# Mutating an antibody Fv against a Micromonospora acyl carrier protein

The target is an acyl carrier protein from Micromonospora, possibly a single domain of it. The site spans a helix near the C-terminus and the loops on either side, and mixes charged and hydrophobic residues. All structures and binding outcomes here are computed, not measured.

Target sequence: MTTTAVLVEVLAGKLEMPSSEISESATFEELAADSLTLLEMSLALEKRLKVRIDEGTLQPEHRITEAAEILESLPRLA

Starting Fv: VH: EVQLVESGGGLVQPGRSLRLSCAASGFTFSKYWMHWVRQVPGKGLEWVSGISLQSGTIGYVKSVKGRFTISRDNAKNSLYLQMNSLRAEDTALYYCVKMPFYPGLGGDEDSWGQGTLVTVSS VL: DIQMTQSPSTLSASVGDRVTITCRASQSIESRLAWYQQKPGKAPKFLIYKASRLHRGTPSRFSGSGDGTEFSLTISSLQPDDFATYYCLEWYTVVYTFGQGTKVEIK

Binder residues are marked HC (heavy chain) or LC (light chain) and numbered sequentially along each chain; unmarked residues belong to the target. Each design mutates the reference, the best design so far, which is initially the starting Fv.

## 1. HC S55N and HC Y102W

HC S55 in CDR-H2 grazes D54, and HC Y102 in CDR-H3 rests against T57 and I70. Predicted binding is about the same, so the reference stands. HC N55 finds no stable contact, while HC W102 keeps I70 but loses T57. The larger ring seems to fit without adding much.

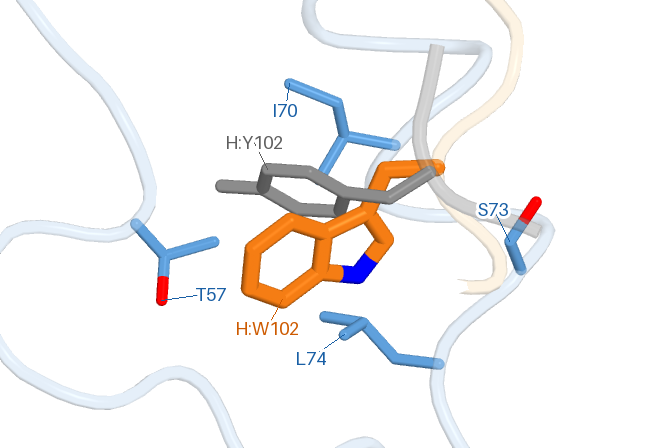
HC Y102W near T57, I70, S73 and L74, with the old side chain gray, the new one orange and target residues blue. Only one of the repeated predictions is pictured each time, with dashes for its possible hydrogen bonds; the text goes by what most predictions agree on, which may be fewer bonds.

## 2. HC K31I, LC R32T and LC Y92P

HC K31 in CDR-H1 forms a salt bridge with E61. LC R32 in CDR-L1 hydrogen-bonds to the E72 and L74 backbone and lies against R76. LC Y92 in CDR-L3 also contacts R76, including a backbone-to-backbone hydrogen bond.

The design is predicted to bind far worse and is dropped. No reliable pose emerges, so the new contacts are unknown. Proline lacks an amide hydrogen and could disrupt the backbone pairing, but any of the mutations may be responsible.

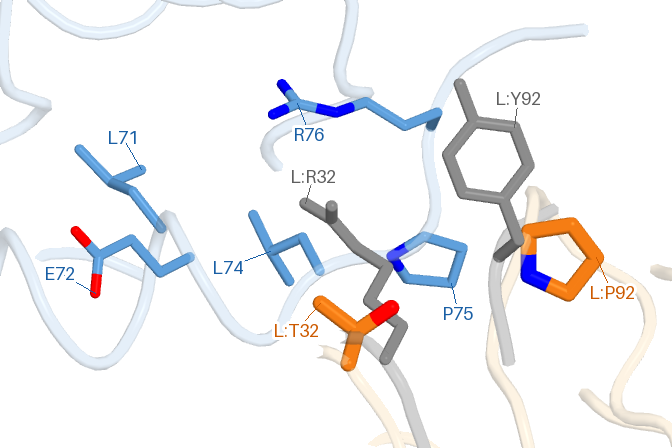
LC R32T and LC Y92P laid onto the reference pose, near E72, L74 and R76.

## 3. HC Y102F and HC P103Y

HC Y102 contacts T57 and I70, and its CDR-H3 neighbour HC P103 brushes S73. The pair is predicted to be harmless but brings no gain and is not kept. HC F102 only skims I70, S73 and L74, HC Y103 has no lasting partner, and HC L53 picks up T57. The original tyrosine hydroxyl appears dispensable.

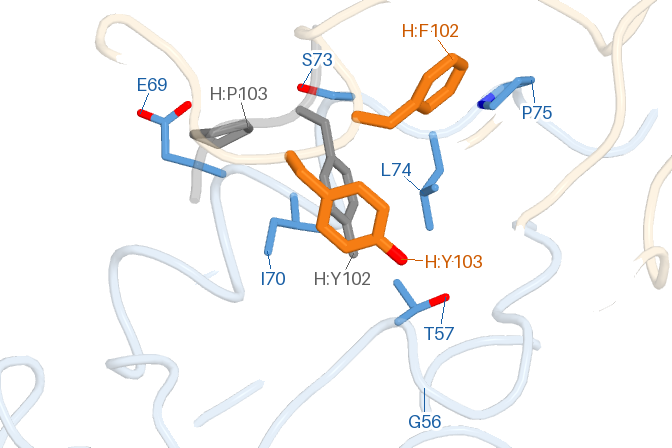
HC Y102F and HC P103Y near T57, I70, S73 and L74.

## 4. HC S52E, HC S55A and HC F101I

In CDR-H2, HC S52 hydrogen-bonds to D54 and HC S55 lightly touches it. HC F101 in CDR-H3 makes a backbone hydrogen bond to S73.

The modelled interface deteriorates, and the reference stays. HC A55 remains peripheral, and HC I101 loses the bond to S73. HC E52 replaces a hydrogen-bond donor with a negative charge against D54, making repulsion a likely contributor.

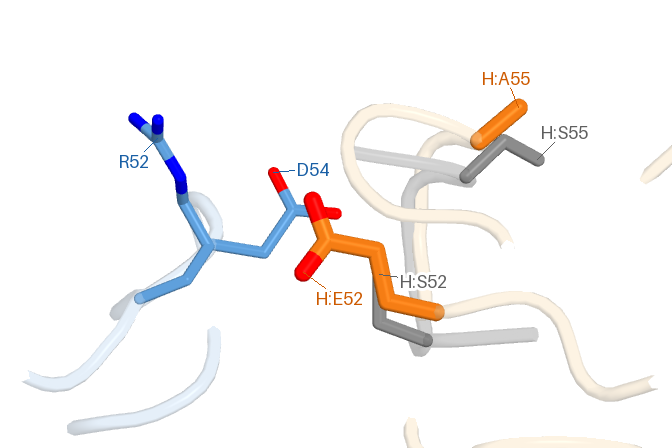
HC S52E and HC S55A beside R52 and D54.

## 5. HC Y102P and HC P103F

HC Y102 lies on T57 and I70, while HC P103 has only marginal contact with S73. The mutations are predicted to be tolerated, with no advantage, so the reference is unchanged. HC F103 takes over I70. HC P102 meets S73 and L74 and makes a backbone hydrogen bond to S73, while HC F101 loses its own. The loop apparently redistributes equivalent contacts.

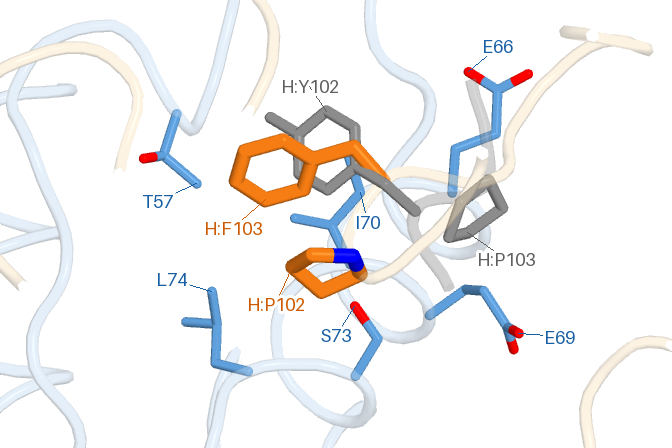
HC Y102P and HC P103F near I70, S73 and L74.

## 6. HC Q54T and HC T57Q

In CDR-H2, HC Q54 makes a backbone hydrogen bond to D54, and HC T57 sits at the fringe of R52 and D54. Predicted binding is stronger, and this design becomes the reference.

HC T54 keeps the backbone bond and adds a side-chain bond to D54. HC Q57 lies along R52 and hydrogen-bonds to its backbone. A short hydroxyl side chain suits the carboxylate, and glutamine has more reach than threonine, so both may contribute.

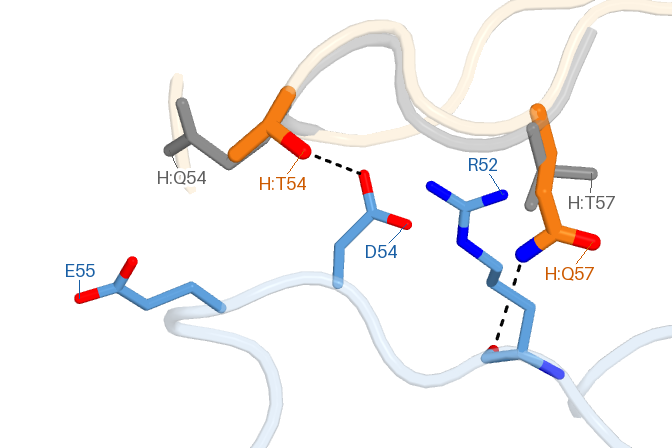
HC Q54T and HC T57Q beside R52, D54 and E55.

## 7. HC L53A and LC Y49G

HC L53 in CDR-H2 contacts D54 and T57 and makes a backbone hydrogen bond to D54. Framework residue LC Y49 leans on S73 and hydrogen-bonds to it.

The mutations are predicted to be damaging and are discarded. HC A53 hardly reaches D54, LC G49 disengages, and HC T54 loses its backbone bond to D54. Trimming these side chains probably removes packing and loosens CDR-H2.

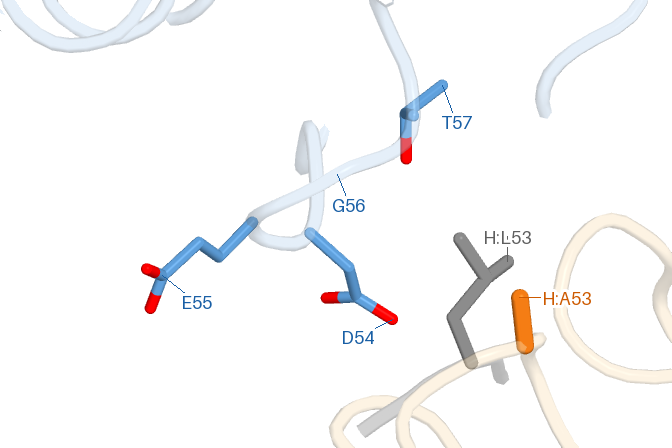
HC L53A near D54, G56 and T57.

## 8. HC Y102W and LC K50R

In this reference HC Y102 only brushes I70 and S73, while LC K50 in CDR-L2 forms a salt bridge with E72. The modelled interface is essentially unchanged in quality, and the reference stays. HC W102 settles on I70. LC R50 still touches E72 but bridges to E69, and HC G56 loses a backbone bond to R52. Either cation seems to suit this acidic helix face.

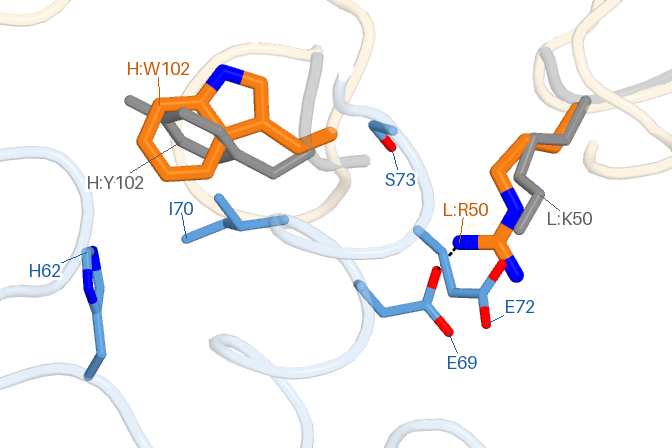
HC Y102W and LC K50R near E69, I70 and E72.

## 9. HC S52H, HC T54R and LC T93F

HC S52 and HC T54 both hydrogen-bond to D54, and LC T93 in CDR-L3 grazes P75 and R76. Predicted binding is far weaker, so none is retained.

HC H52 still bonds to D54, and LC F93 gains contact with R76, L77 and A78. However, HC R54 leaves D54 for the E55 backbone, HC G56 and HC Q57 lose their bonds to R52, and the HC K31 salt bridge breaks. Bulky residues may displace CDR-H2, even when their charge complements D54.

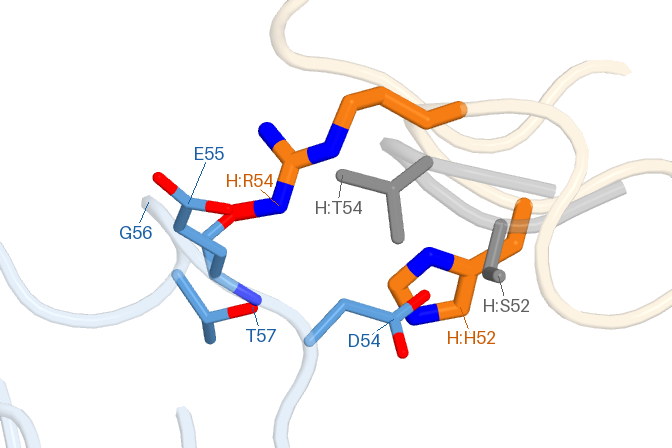
HC T54R and HC S52H near D54 and E55.

## 10. HC Q57W and LC Y49Q

HC Q57 lies along R52 and bonds to its backbone, and LC Y49 contacts and hydrogen-bonds to S73. This design is predicted to bind worse and is set aside. HC W57 touches R52 and L77 without the hydrogen bond, and LC Q49 scarcely meets S73. The added bulk at HC 57 apparently cannot offset the lost polar contacts.

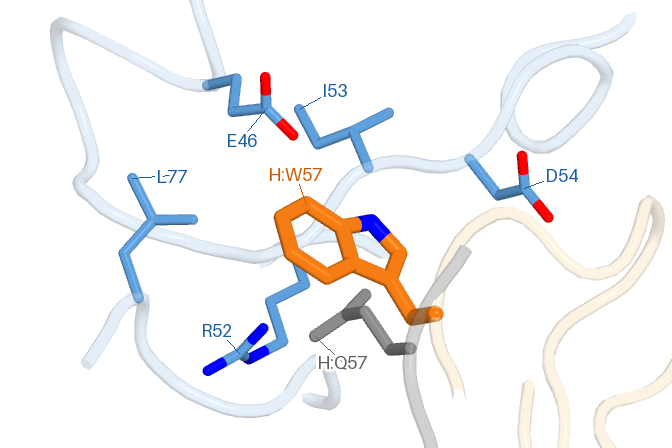
HC Q57W near R52, D54 and L77.

## 11. HC F101W and LC E30A

HC F101 now touches I70 and S73 only lightly, and LC E30 in CDR-L1 forms a salt bridge with R76. The pair is predicted to be harmful, leaving the reference in place. HC W101 presses against S73, but LC A30 has no steady partner. The lost charge pairing is the likelier cause, though it is not tested alone.

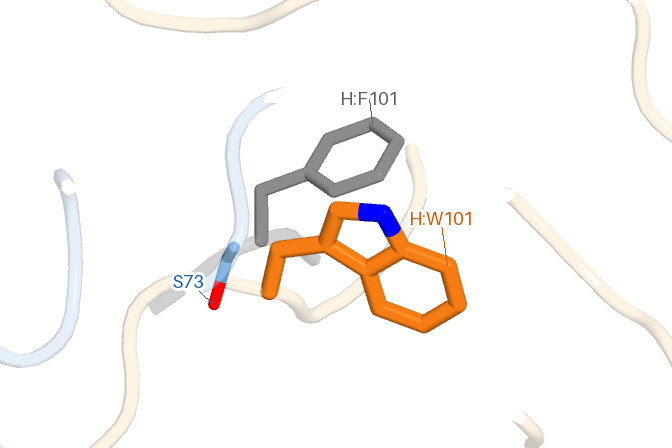
HC F101W beside S73.

## 12. HC K31L and HC G56S

HC K31 contacts Q59 and bridges to E61, while HC G56 in CDR-H2 makes a backbone hydrogen bond to R52. The modelled interface improves, and this design is the new reference.

HC L31 only skims G56 and Q59, so the salt bridge appears expendable. HC S56 and HC Q57 both gain hydrogen bonds to D54, and HC Y102 reaches E69. Fuller engagement of D54 may explain the gain.

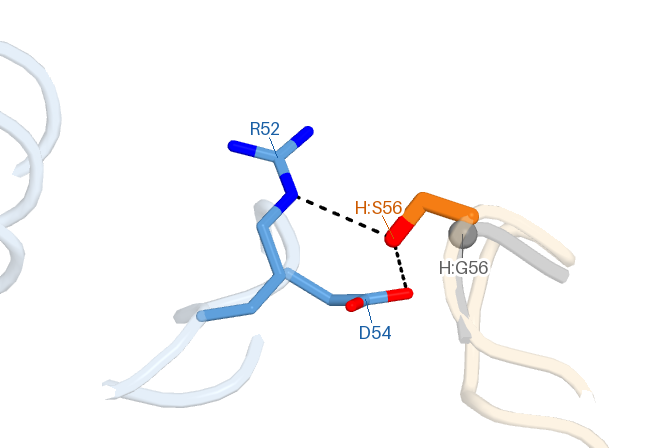
HC G56S beside R52 and D54.

## 13. HC L31N, HC S56G and HC Q57T

HC L31 lies at the edge of G56 and Q59. HC S56 hydrogen-bonds to D54, and HC Q57 to both D54 and the R52 backbone. The design is predicted to bind far worse and is not adopted.

HC N31 is as peripheral as the leucine, but HC G56 and HC T57 make none of those bonds. Their loss probably outweighs the packing gained elsewhere on T57, E69 and P75.

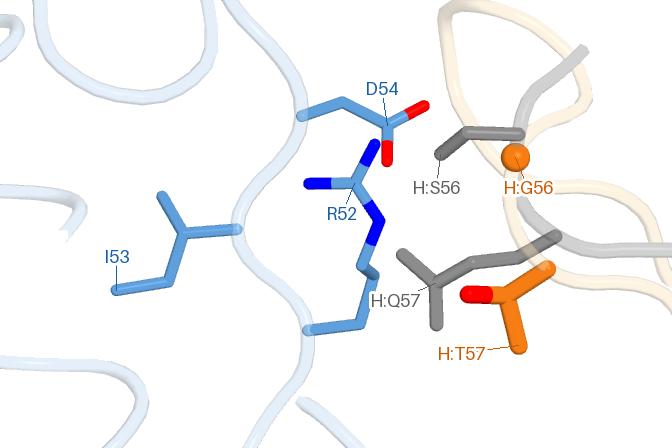
HC Q57T and HC S56G near R52, I53 and D54.

## 14. HC S55R and HC Y102R

HC S55 grazes D54, and HC Y102 rests on E69 and I70. Predicted binding is weaker, and the reference holds. Neither arginine forms a salt bridge: HC R55 stays marginal, and HC R102 keeps only I70. Placing a charge against hydrophobic I70 may be costly, although the contacts do not settle the cause.

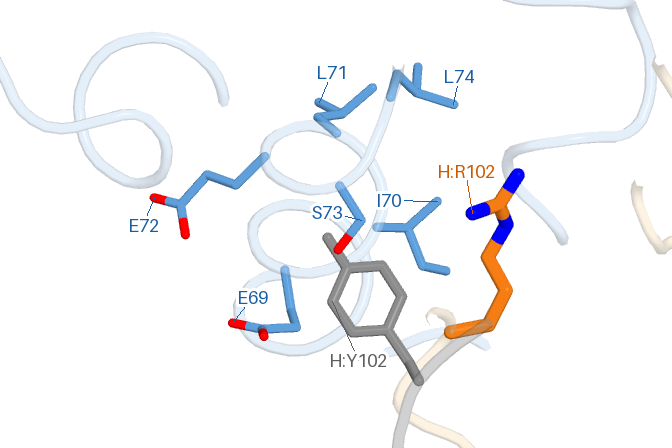
HC Y102R near E69 and I70.

## 15. HC S56A, LC R32L and LC Y92I

HC S56 hydrogen-bonds to D54. LC R32 bonds to the E72 and L74 backbone but sits against the like-charged R76, and LC Y92 contacts R76 and pairs with its backbone. Together the mutations are predicted to be advantageous, and they are carried forward.

LC I92 preserves both interactions with R76. HC A56 and LC L32 give up their hydrogen bonds and touch the target only lightly, and HC Y102 loses E69. Relief of repulsion from R76 plausibly outweighs these losses.

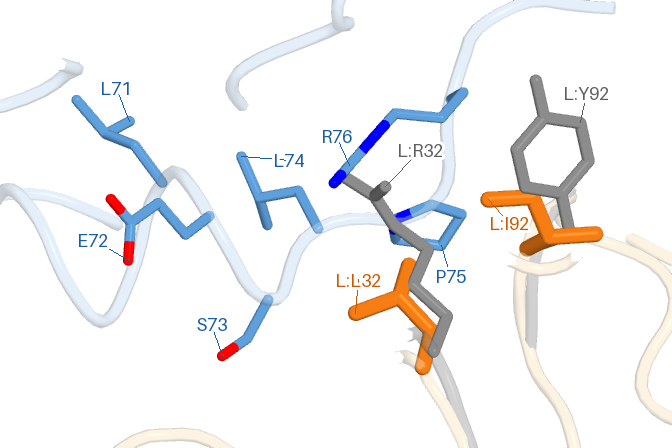
LC R32L and LC Y92I near E72, L74 and R76.

## 16. HC T54S and LC L32R

HC T54 lies against D54 and bonds to it through backbone and side chain. LC L32 skims E72, S73, L74 and R76. The modelled interface deteriorates, so the reference is retained.

HC S54 keeps the same contacts. LC R32 regains its bonds to the E72 and L74 backbone but again places a positive charge beside R76. This supports the repulsion explanation, although the lost threonine methyl group could also matter.

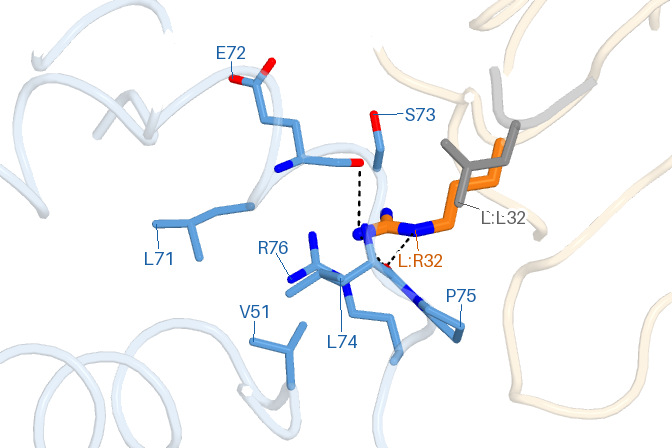
LC L32R near E72, L74 and R76.

## What the target wants from a binder

Design 15 is the best overall and is predicted to bind far better than the start. It carries HC K31L, HC Q54T, HC G56A, HC T57Q, LC R32L and LC Y92I.

Final Fv: VH: EVQLVESGGGLVQPGRSLRLSCAASGFTFSLYWMHWVRQVPGKGLEWVSGISLTSAQIGYVKSVKGRFTISRDNAKNSLYLQMNSLRAEDTALYYCVKMPFYPGLGGDEDSWGQGTLVTVSS VL: DIQMTQSPSTLSASVGDRVTITCRASQSIESLLAWYQQKPGKAPKFLIYKASRLHRGTPSRFSGSGDGTEFSLTISSLQPDDFATYYCLEWITVVYTFGQGTKVEIK

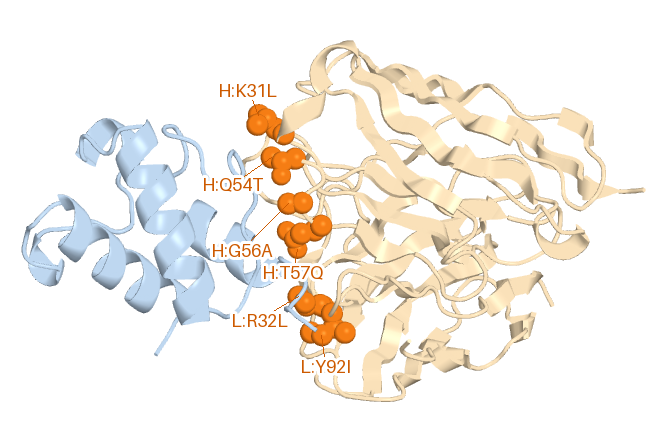
The whole final complex, with the target pale blue, the binder pale orange and side chains that differ from the start as orange spheres.

The predictions favor neutral hydrogen-bond donors around D54: compact HC S52 and HC T54, and the longer HC Q57, which also reaches the R52 backbone. HC L53 supplies packing beside them. Along the helix, they favor cations at LC 50 and LC 53 facing E69 and E72, tyrosine at LC 49 near S73, and an uncharged ring on I70, with latitude at HC 102 and HC 103.

Near the C-terminus, HC W33 and LC V94 provide hydrophobic contact with P75. The preferred surroundings for R76 are an acidic LC E30, a neutral LC L32 and a residue at LC 92 that preserves backbone pairing.

Since mutations were always combined, individual effects remain inferences. The predictions argue against acidic or bulky residues crowding D54, positive charge beside R76 or I70, proline at LC 92, and truncating HC L53 or HC Q57.